Shaping a nanobody against a DUF5659 domain-containing protein

The target, a DUF5659 domain-containing protein from a spirochete endosymbiont of Olavius algarvensis, has this sequence: MEPIQTDSIQEHSIRTSDFYEAAYYLSEGIPPEEITCRHLNKNIICDFYFDPRQIGSHQFNYHSSQAIVNLLAFRRSYAEVLTCANQAKREYRKGQKSASYGE

The starting binder is a nanobody of 125 residues: QVQLQESGGGLVQAGGSLRLSCAASGHTDGITAMGWFRQAPGKEREFVGAIYLLFGRTSYADSVKDRFTISRDNAKNTVYLEMNNLKPEDTAVYYCAALERNPSSLRLNDSVVYWGQGTQVTVSS

Predicted starting complex, target first:
Amino acid sequence: MEPIQTDSIQEHSIRTSDFYEAAYYLSEGIPPEEITCRHLNKNIICDFYFDPRQIGSHQFNYHSSQAIVNLLAFRRSYAEVLTCANQAKREYRKGQKSASYGE
Amino acid sequence: QVQLQESGGGLVQAGGSLRLSCAASGHTDGITAMGWFRQAPGKEREFVGAIYLLFGRTSYADSVKDRFTISRDNAKNTVYLEMNNLKPEDTAVYYCAALERNPSSLRLNDSVVYWGQGTQVTVSS
């Protein structure tokens, strides 16, 4: 009998902070499941999470130099990735300000 | 480095079944996914399916969905491709691939793909 598992999206998903990788997946019709942010020194880094069940060959293609995209479709997807990242950073900063006040 | 060895290929009649194995050896701690690709003569390499190792999530090409199953043996760093209801169009060299992520790196493109040497599957009518 399998134990009861409570999985977060982050634990069972493909994670990347590479905006080109995320844009590649989005340009192929695969939207991120979740976007989270974290501090790295003075910078805020956004992680994009993707469902392995939807990703098909794309992660393998990207990391073996076999990803091929339509240039304009990719450009549009990259712009959307930046927009999503900026939204996620704003939400992350709001949480940081709230935690400081709650001190 | 990671080395991959496929086995289990061979000749099988249409409608038959075959099970391929891929054993990973070497520095395998960082492998996050393993998958199967195939290449028929004169054609480009084609995705068959993959398994993401942490929770066993799988993805398959539409052409093999419901006929092929990927599974793993955590104790042996081995993944399997069970192929059922084989058709002549499944004839190809089947390659195992492994994706390695460097968990201590924050750099872009810190993942690497390793390929096996391939095993021949021939489905006769």

Numbering is sequential along each chain and follows no antibody scheme. The site on the target includes E11 and H12, a strand from I14 to T16, a loop bearing P52, R53, I55 and G56, and a helix presenting S57, Q59, F60, H63 and S64. The binder's CDR2 lies against H12 and the loop, while CDR1, CDR3 and the framework phenylalanines F37 and F47 meet the helix.

Every structure and every effect on binding here is computed rather than measured. Each variant is built on the best design so far, the working design, and compared with it.

Problem 1. After R57N, is the binder predicted to hold the target more or less avidly?

Solution. Apparently neither, so the starting design stays. In CDR2, R57 rests against target H12, P52 and R53, close to the last one's positive charge. Asparagine removes that repulsion and hydrogen-bonds to the P52 backbone, but gives up H12. The binder also shifts, trading contacts elsewhere, so gains and losses may cancel.

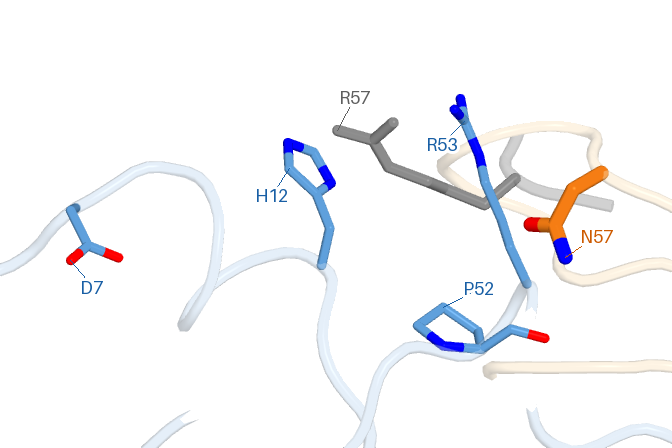
R57N beside target D7, H12, P52 and R53, with the old side chain gray, the new one orange and target residues blue. These views use one predicted model apiece and draw its polar contacts as dashes; some don't hold up in repeat predictions, and the text doesn't count them.

Problem 2. Is predicted binding better after F55Y/S111W, or not?

Solution. Better, yes, and this becomes the working design. In CDR2, tyrosine keeps phenylalanine's contacts with target E11 and H12, loses D7 and adds a hydrogen bond to E11. In CDR3, tryptophan offers target H63 a much broader surface than serine does. Either substitution could account for the gain.

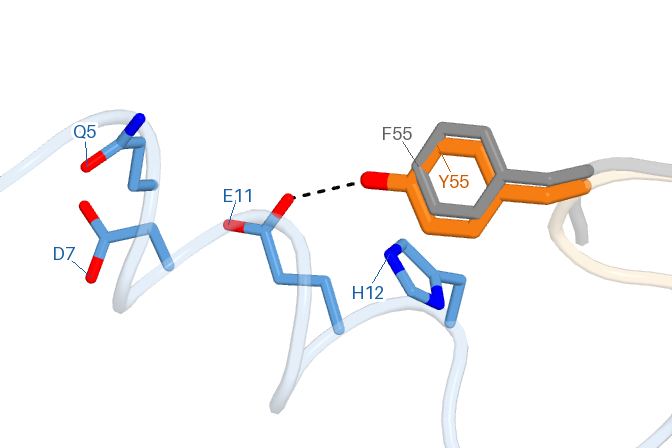
F55Y with target D7, E11 and H12.

Problem 3. Is modelled complex formation favoured or disfavoured by R57F/N109E?

Solution. Strongly disfavoured, and the variant cannot be placed reliably on the target. In the working design, N109 of CDR3 hydrogen-bonds to target T16 and touches D18. Glutamate might lose that bond and repel the aspartate, but we cannot separate its effect from that of phenylalanine at 57.

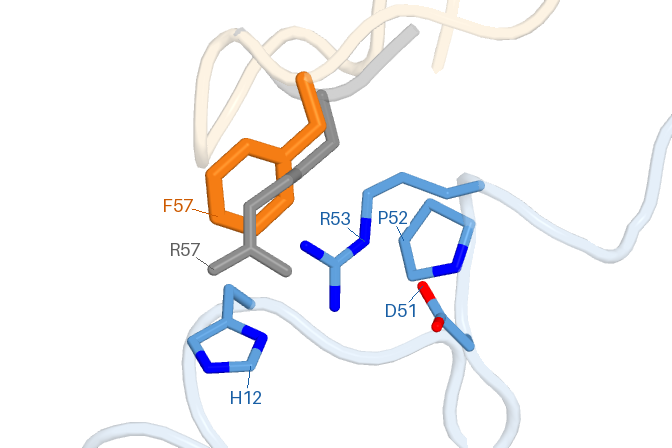
R57F laid onto the earlier pose, near target H12, P52 and R53.

Problem 4. Would you expect V113L to leave the target bound more firmly than the working design does?

Solution. No, far less firmly in the prediction, which yields no dependable arrangement. V113 of CDR3 sits against target H63 and S64. Leucine is also hydrophobic, but it is longer and branches farther out, so it may fit poorly against the helix.

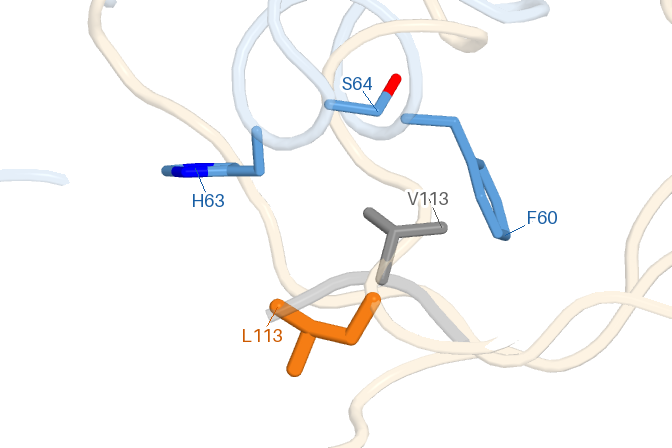
V113L superimposed on the earlier pose, with target F60, H63 and S64.

Problem 5. After R57Y, does the modelled binder grip more or less avidly?

Solution. More avidly, it seems, and Y57 joins the working design. Tyrosine keeps arginine's contacts with target H12, P52 and R53 without bringing a positive charge to R53. Since neutral asparagine brings no gain, the benefit probably combines charge relief with a ring broad enough to cover this patch.

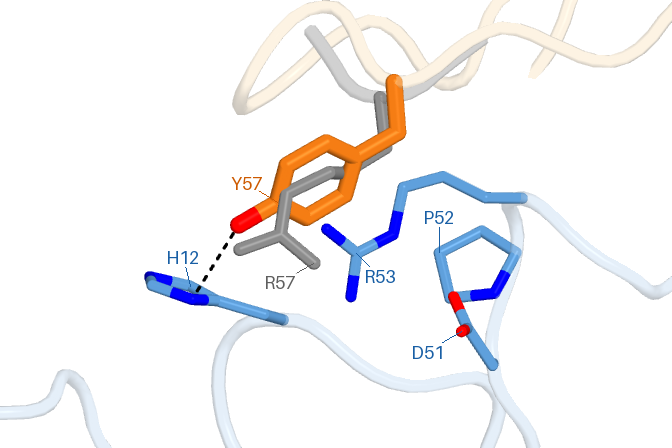
R57Y among target H12, P52 and R53.

Problem 6. Does Y52V/Y57K make computed binding better, or not?

Solution. It makes it far worse, leaving no trustworthy pose. Y52 of CDR2 lies against target I14, P52 and I55 and hydrogen-bonds to Q59. Valine has neither that reach nor a hydroxyl, while lysine returns a positive charge to the neighbourhood of target R53. Both are plausible liabilities.

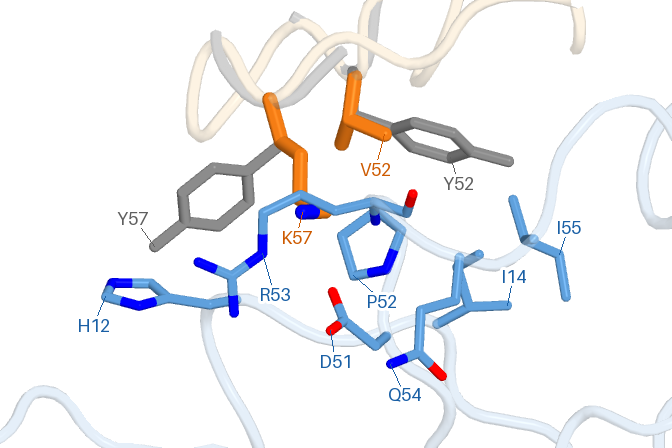
Y52V/Y57K laid onto the earlier pose, with target H12, I14, P52, R53 and I55.

Problem 7. Does the prediction favour or disfavour the complex after L108M/N109T?

Solution. Neither, so the working design stands. Position 108 of CDR3 makes no lasting contact as leucine or methionine. Threonine at 109 loses asparagine's hydrogen bond to target T16 and its contact with D18, which suggests that these interactions contribute little.

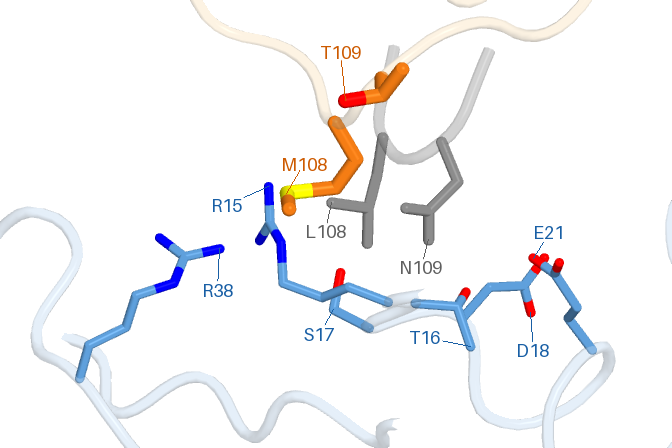
L108M/N109T near target R15, T16 and D18.

Problem 8. What do you think: does L99G leave the target more firmly bound in the model?

Solution. No, much less firmly, and the binder's placement becomes uncertain. L99 of CDR3 spans target Q59, F60 and H63. Glycine removes that hydrophobic side chain and loosens the backbone, so the loss probably reflects missing packing, a floppier loop, or both.

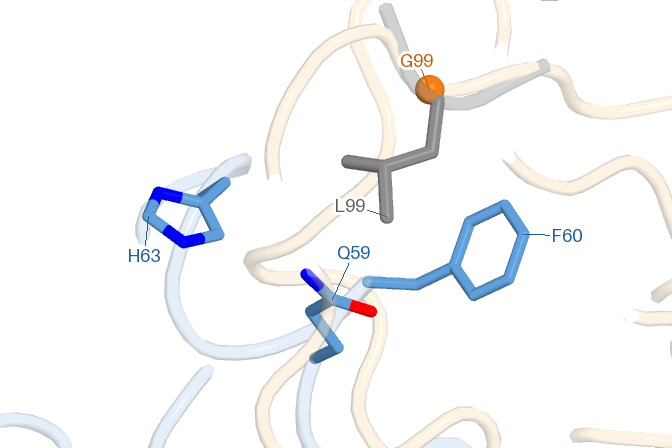
L99G superimposed on the earlier pose, facing target Q59, F60 and H63.

Problem 9. After L108I, should we expect more or less avid binding?

Solution. Apparently neither; predicted binding looks unchanged, and L108 stays. Neither leucine nor isoleucine keeps hold of the target here, so moving the side chain's branch point presumably changes little at the interface.

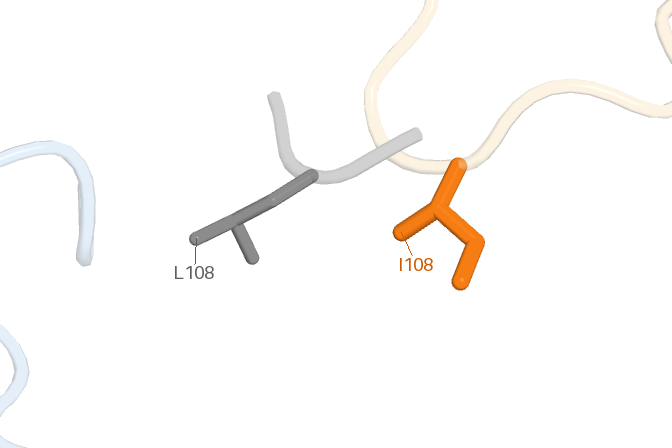
L108I with the old binder laid onto the new pose and no target residue near enough to draw.

Problem 10. Is modelled binding better after Y55L/W111Y, or not?

Solution. Not better; about the same, and neither substitution is kept. In the current working design, Y55 touches only target H12, its earlier bond to E11 no longer appearing. Leucine also reaches H12, and tyrosine at 111 still meets target H63. Binder Y57 loses H12 without evident cost.

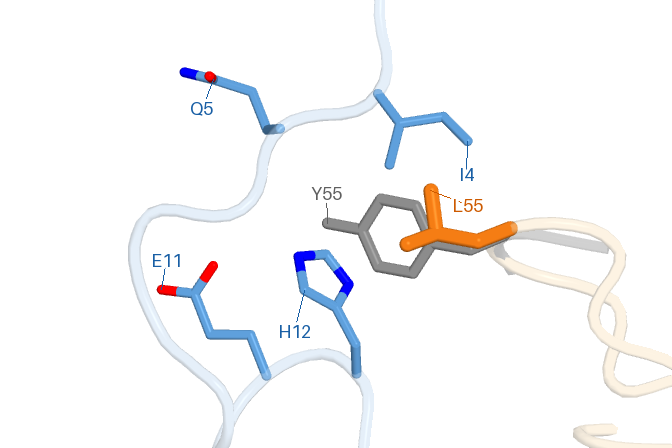
Y55L beside target E11 and H12.

Problem 11. Is complex formation predicted to be favoured or disfavoured by Y55H/V113Y?

Solution. Heavily disfavoured, with no convincing pose. Histidine changes the ring facing target H12, while tyrosine adds bulk where V113 now meets target F60, H63 and S64. The V113L result makes crowding at 113 a reasonable suspicion, though histidine may contribute.

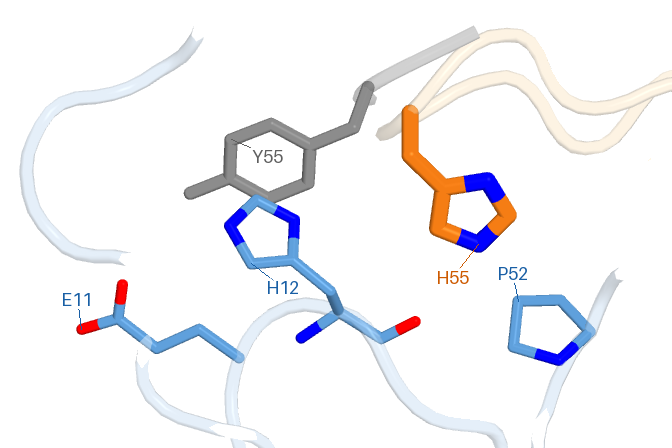
Y55H with target E11, H12 and P52.

Problem 12. I'm curious whether you expect L54Y/Y57T to hold the target more firmly. Do you?

Solution. The predicted hold is far weaker. In CDR2, L54 only grazes target E11, and tyrosine makes fuller contact with it. Threonine at 57 retains target P52 and R53 but loses H12. Giving up the broad ring may be costly, although the added bulk at 54 could also hurt.

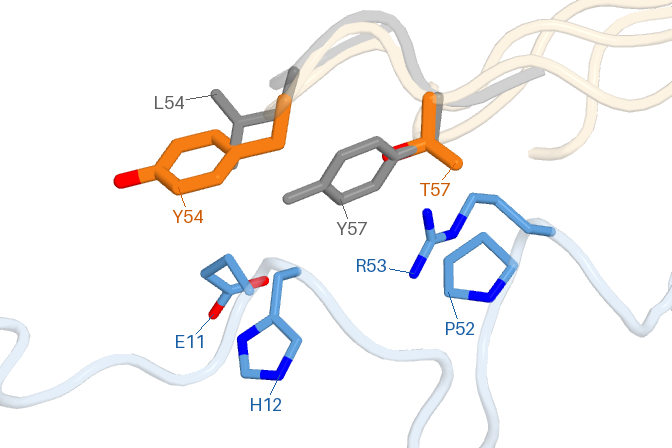
L54Y/Y57T against target E11, H12, P52 and R53.

Problem 13. After Y52I/L54F, is computed binding more or less avid?

Solution. Much less avid, it seems. Isoleucine at 52 loses target I14 and the hydrogen bond to Q59, and merely brushes P52 and I55. Binder F54 reaches target H12 and Y55 gains P52, but in the shifted pose binder F37, F47 and Y57 lose target S57, G56 and H12, respectively. Y52 may help seat the whole binder, though it is not changed alone.

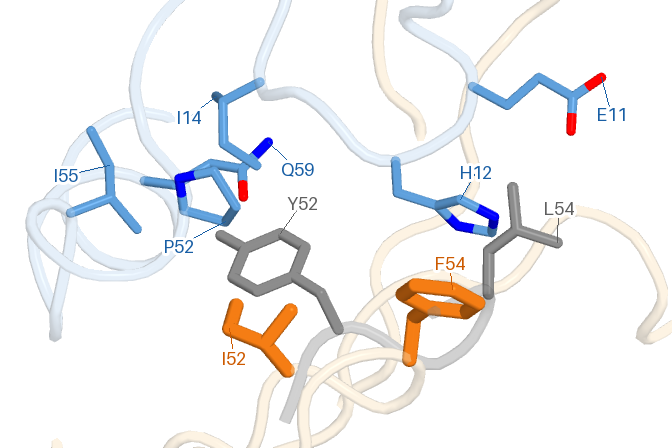
Y52I/L54F among target E11, H12, I14, P52, I55 and Q59.

Problem 14. Does predicted binding improve with S59Y/R101E, or not?

Solution. It does not. It is far worse, and no reliable complex emerges. S59 of CDR2 touches target R53 and hydrogen-bonds to the G56 backbone, an approach that may leave no room for tyrosine. In CDR3, R101 lies near target R15, so reversing its charge looks helpful on paper, yet any benefit is hidden in this pair.

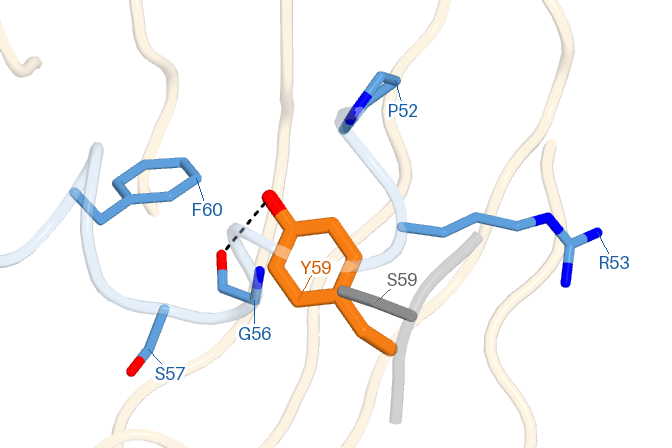
S59Y near target R53, G56, S57 and F60.

Problem 15. Is the modelled complex favoured or disfavoured by L108N/W111L?

Solution. Neither; formation looks unaffected, and we keep the working design. Asparagine at 108 skims target R15, whereas leucine has no regular partner. Leucine at 111 preserves the contact with target H63 and adds Q59, suggesting that this position can manage without an aromatic ring.

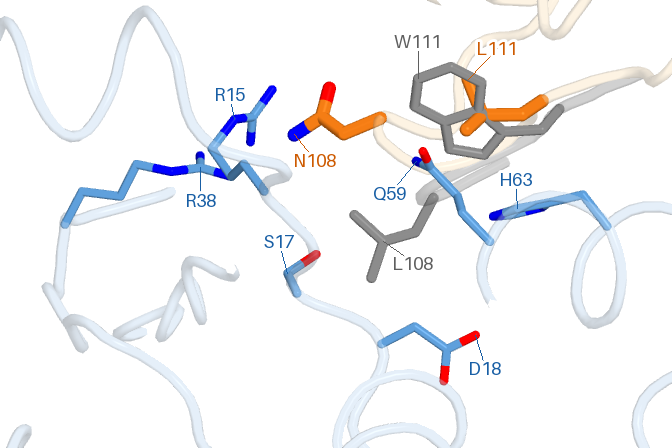
L108N/W111L with target R15, Q59 and H63.

Problem 16. Would you predict a firmer hold on the target with S59G/R101L?

Solution. No, the computed hold is much weaker. Glycine loses serine's contact with target R53 and its bond to the G56 backbone. Leucine at 101 removes the like charge near target R15 but finds no stable contact. The serine may be important, or R101 may serve a role that its contacts do not reveal.

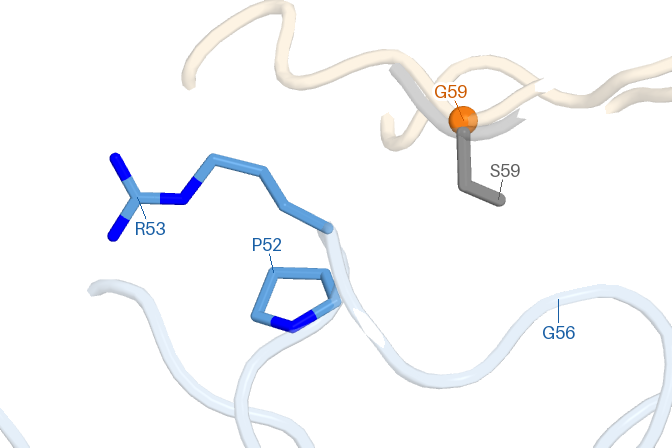
S59G beside target P52, R53 and G56.

Problem 17. After V113A, is the target predicted to be bound more or less avidly?

Solution. Less avidly, it seems. Alanine keeps target H63 but loses F60 and S64, and binder L99 slips off H63. New contacts from binder A50 to target F60 and from W115 to S64 apparently fail to compensate. With leucine also worse, valine looks well sized for this spot.

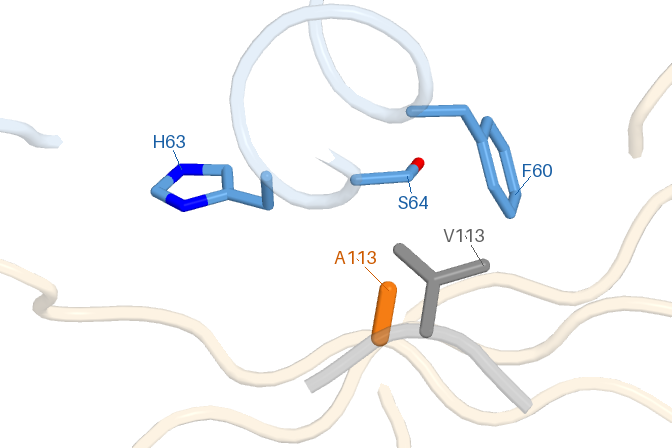
V113A facing target F60, H63 and S64.

Problem 18. Is computed binding better after A33V/R101S, or not?

Solution. Not better; it is worse. Position 33 of CDR1 touches target F60 as either alanine or valine, but binder F37 loses target S57, perhaps because valine nudges the helix away. Serine at 101 removes the charge near target R15 and makes no lasting contact. Either substitution could be responsible.

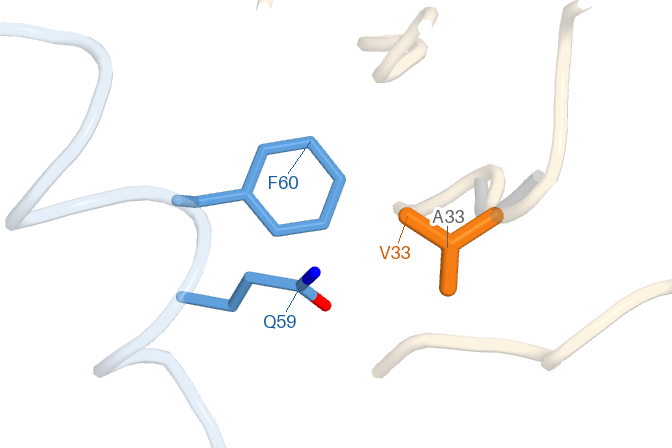
A33V with target Q59 and F60.

The best design overall is the variant from Problem 5, carrying F55Y/R57Y/S111W. It is predicted to bind far better than the start, with moderate confidence in its modelled interface.

Its sequence is: QVQLQESGGGLVQAGGSLRLSCAASGHTDGITAMGWFRQAPGKEREFVGAIYLLYGYTSYADSVKDRFTISRDNAKNTVYLEMNNLKPEDTAVYYCAALERNPSSLRLNDWVVYWGQGTQVTVSS

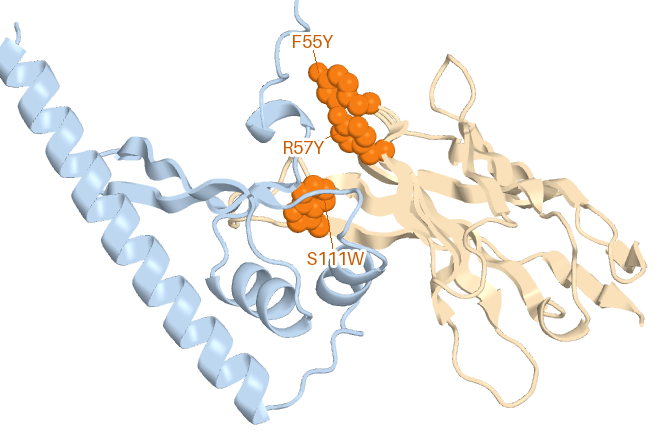
The whole final complex, with the target pale blue, the binder pale orange and the side chains of F55Y/R57Y/S111W as orange spheres.

What, then, does this target want from a binder? The predictions favour close hydrophobic packing on the target helix around F60 and H63, supplied by binder A33, F37, F47, A97, L99 and V113. The clearest evidence concerns leucine at 99, which should not be stripped to glycine, and valine at 113, where both a smaller and a larger side chain do worse.

Along the target loop, the predictions favour tyrosine at binder position 57, a broad, neutral side chain against P52 and R53. They also support keeping binder Y52 and S59, with their hydrogen bonds to target Q59 and G56, though that evidence comes from paired substitutions. Binder Y55 and W111 help as a pair, covering target H12 and H63, but other sizeable side chains serve about as well. Position 108 tolerates every replacement tried.

The predictions argue against a positive charge beside target R53 and, less certainly, against an acid beside target D18 or extra bulk at binder positions 33, 54 and 59. They also favour leaving binder R101 in place despite its nearness to target R15, since every variant that replaces it does worse, although always in company with another substitution.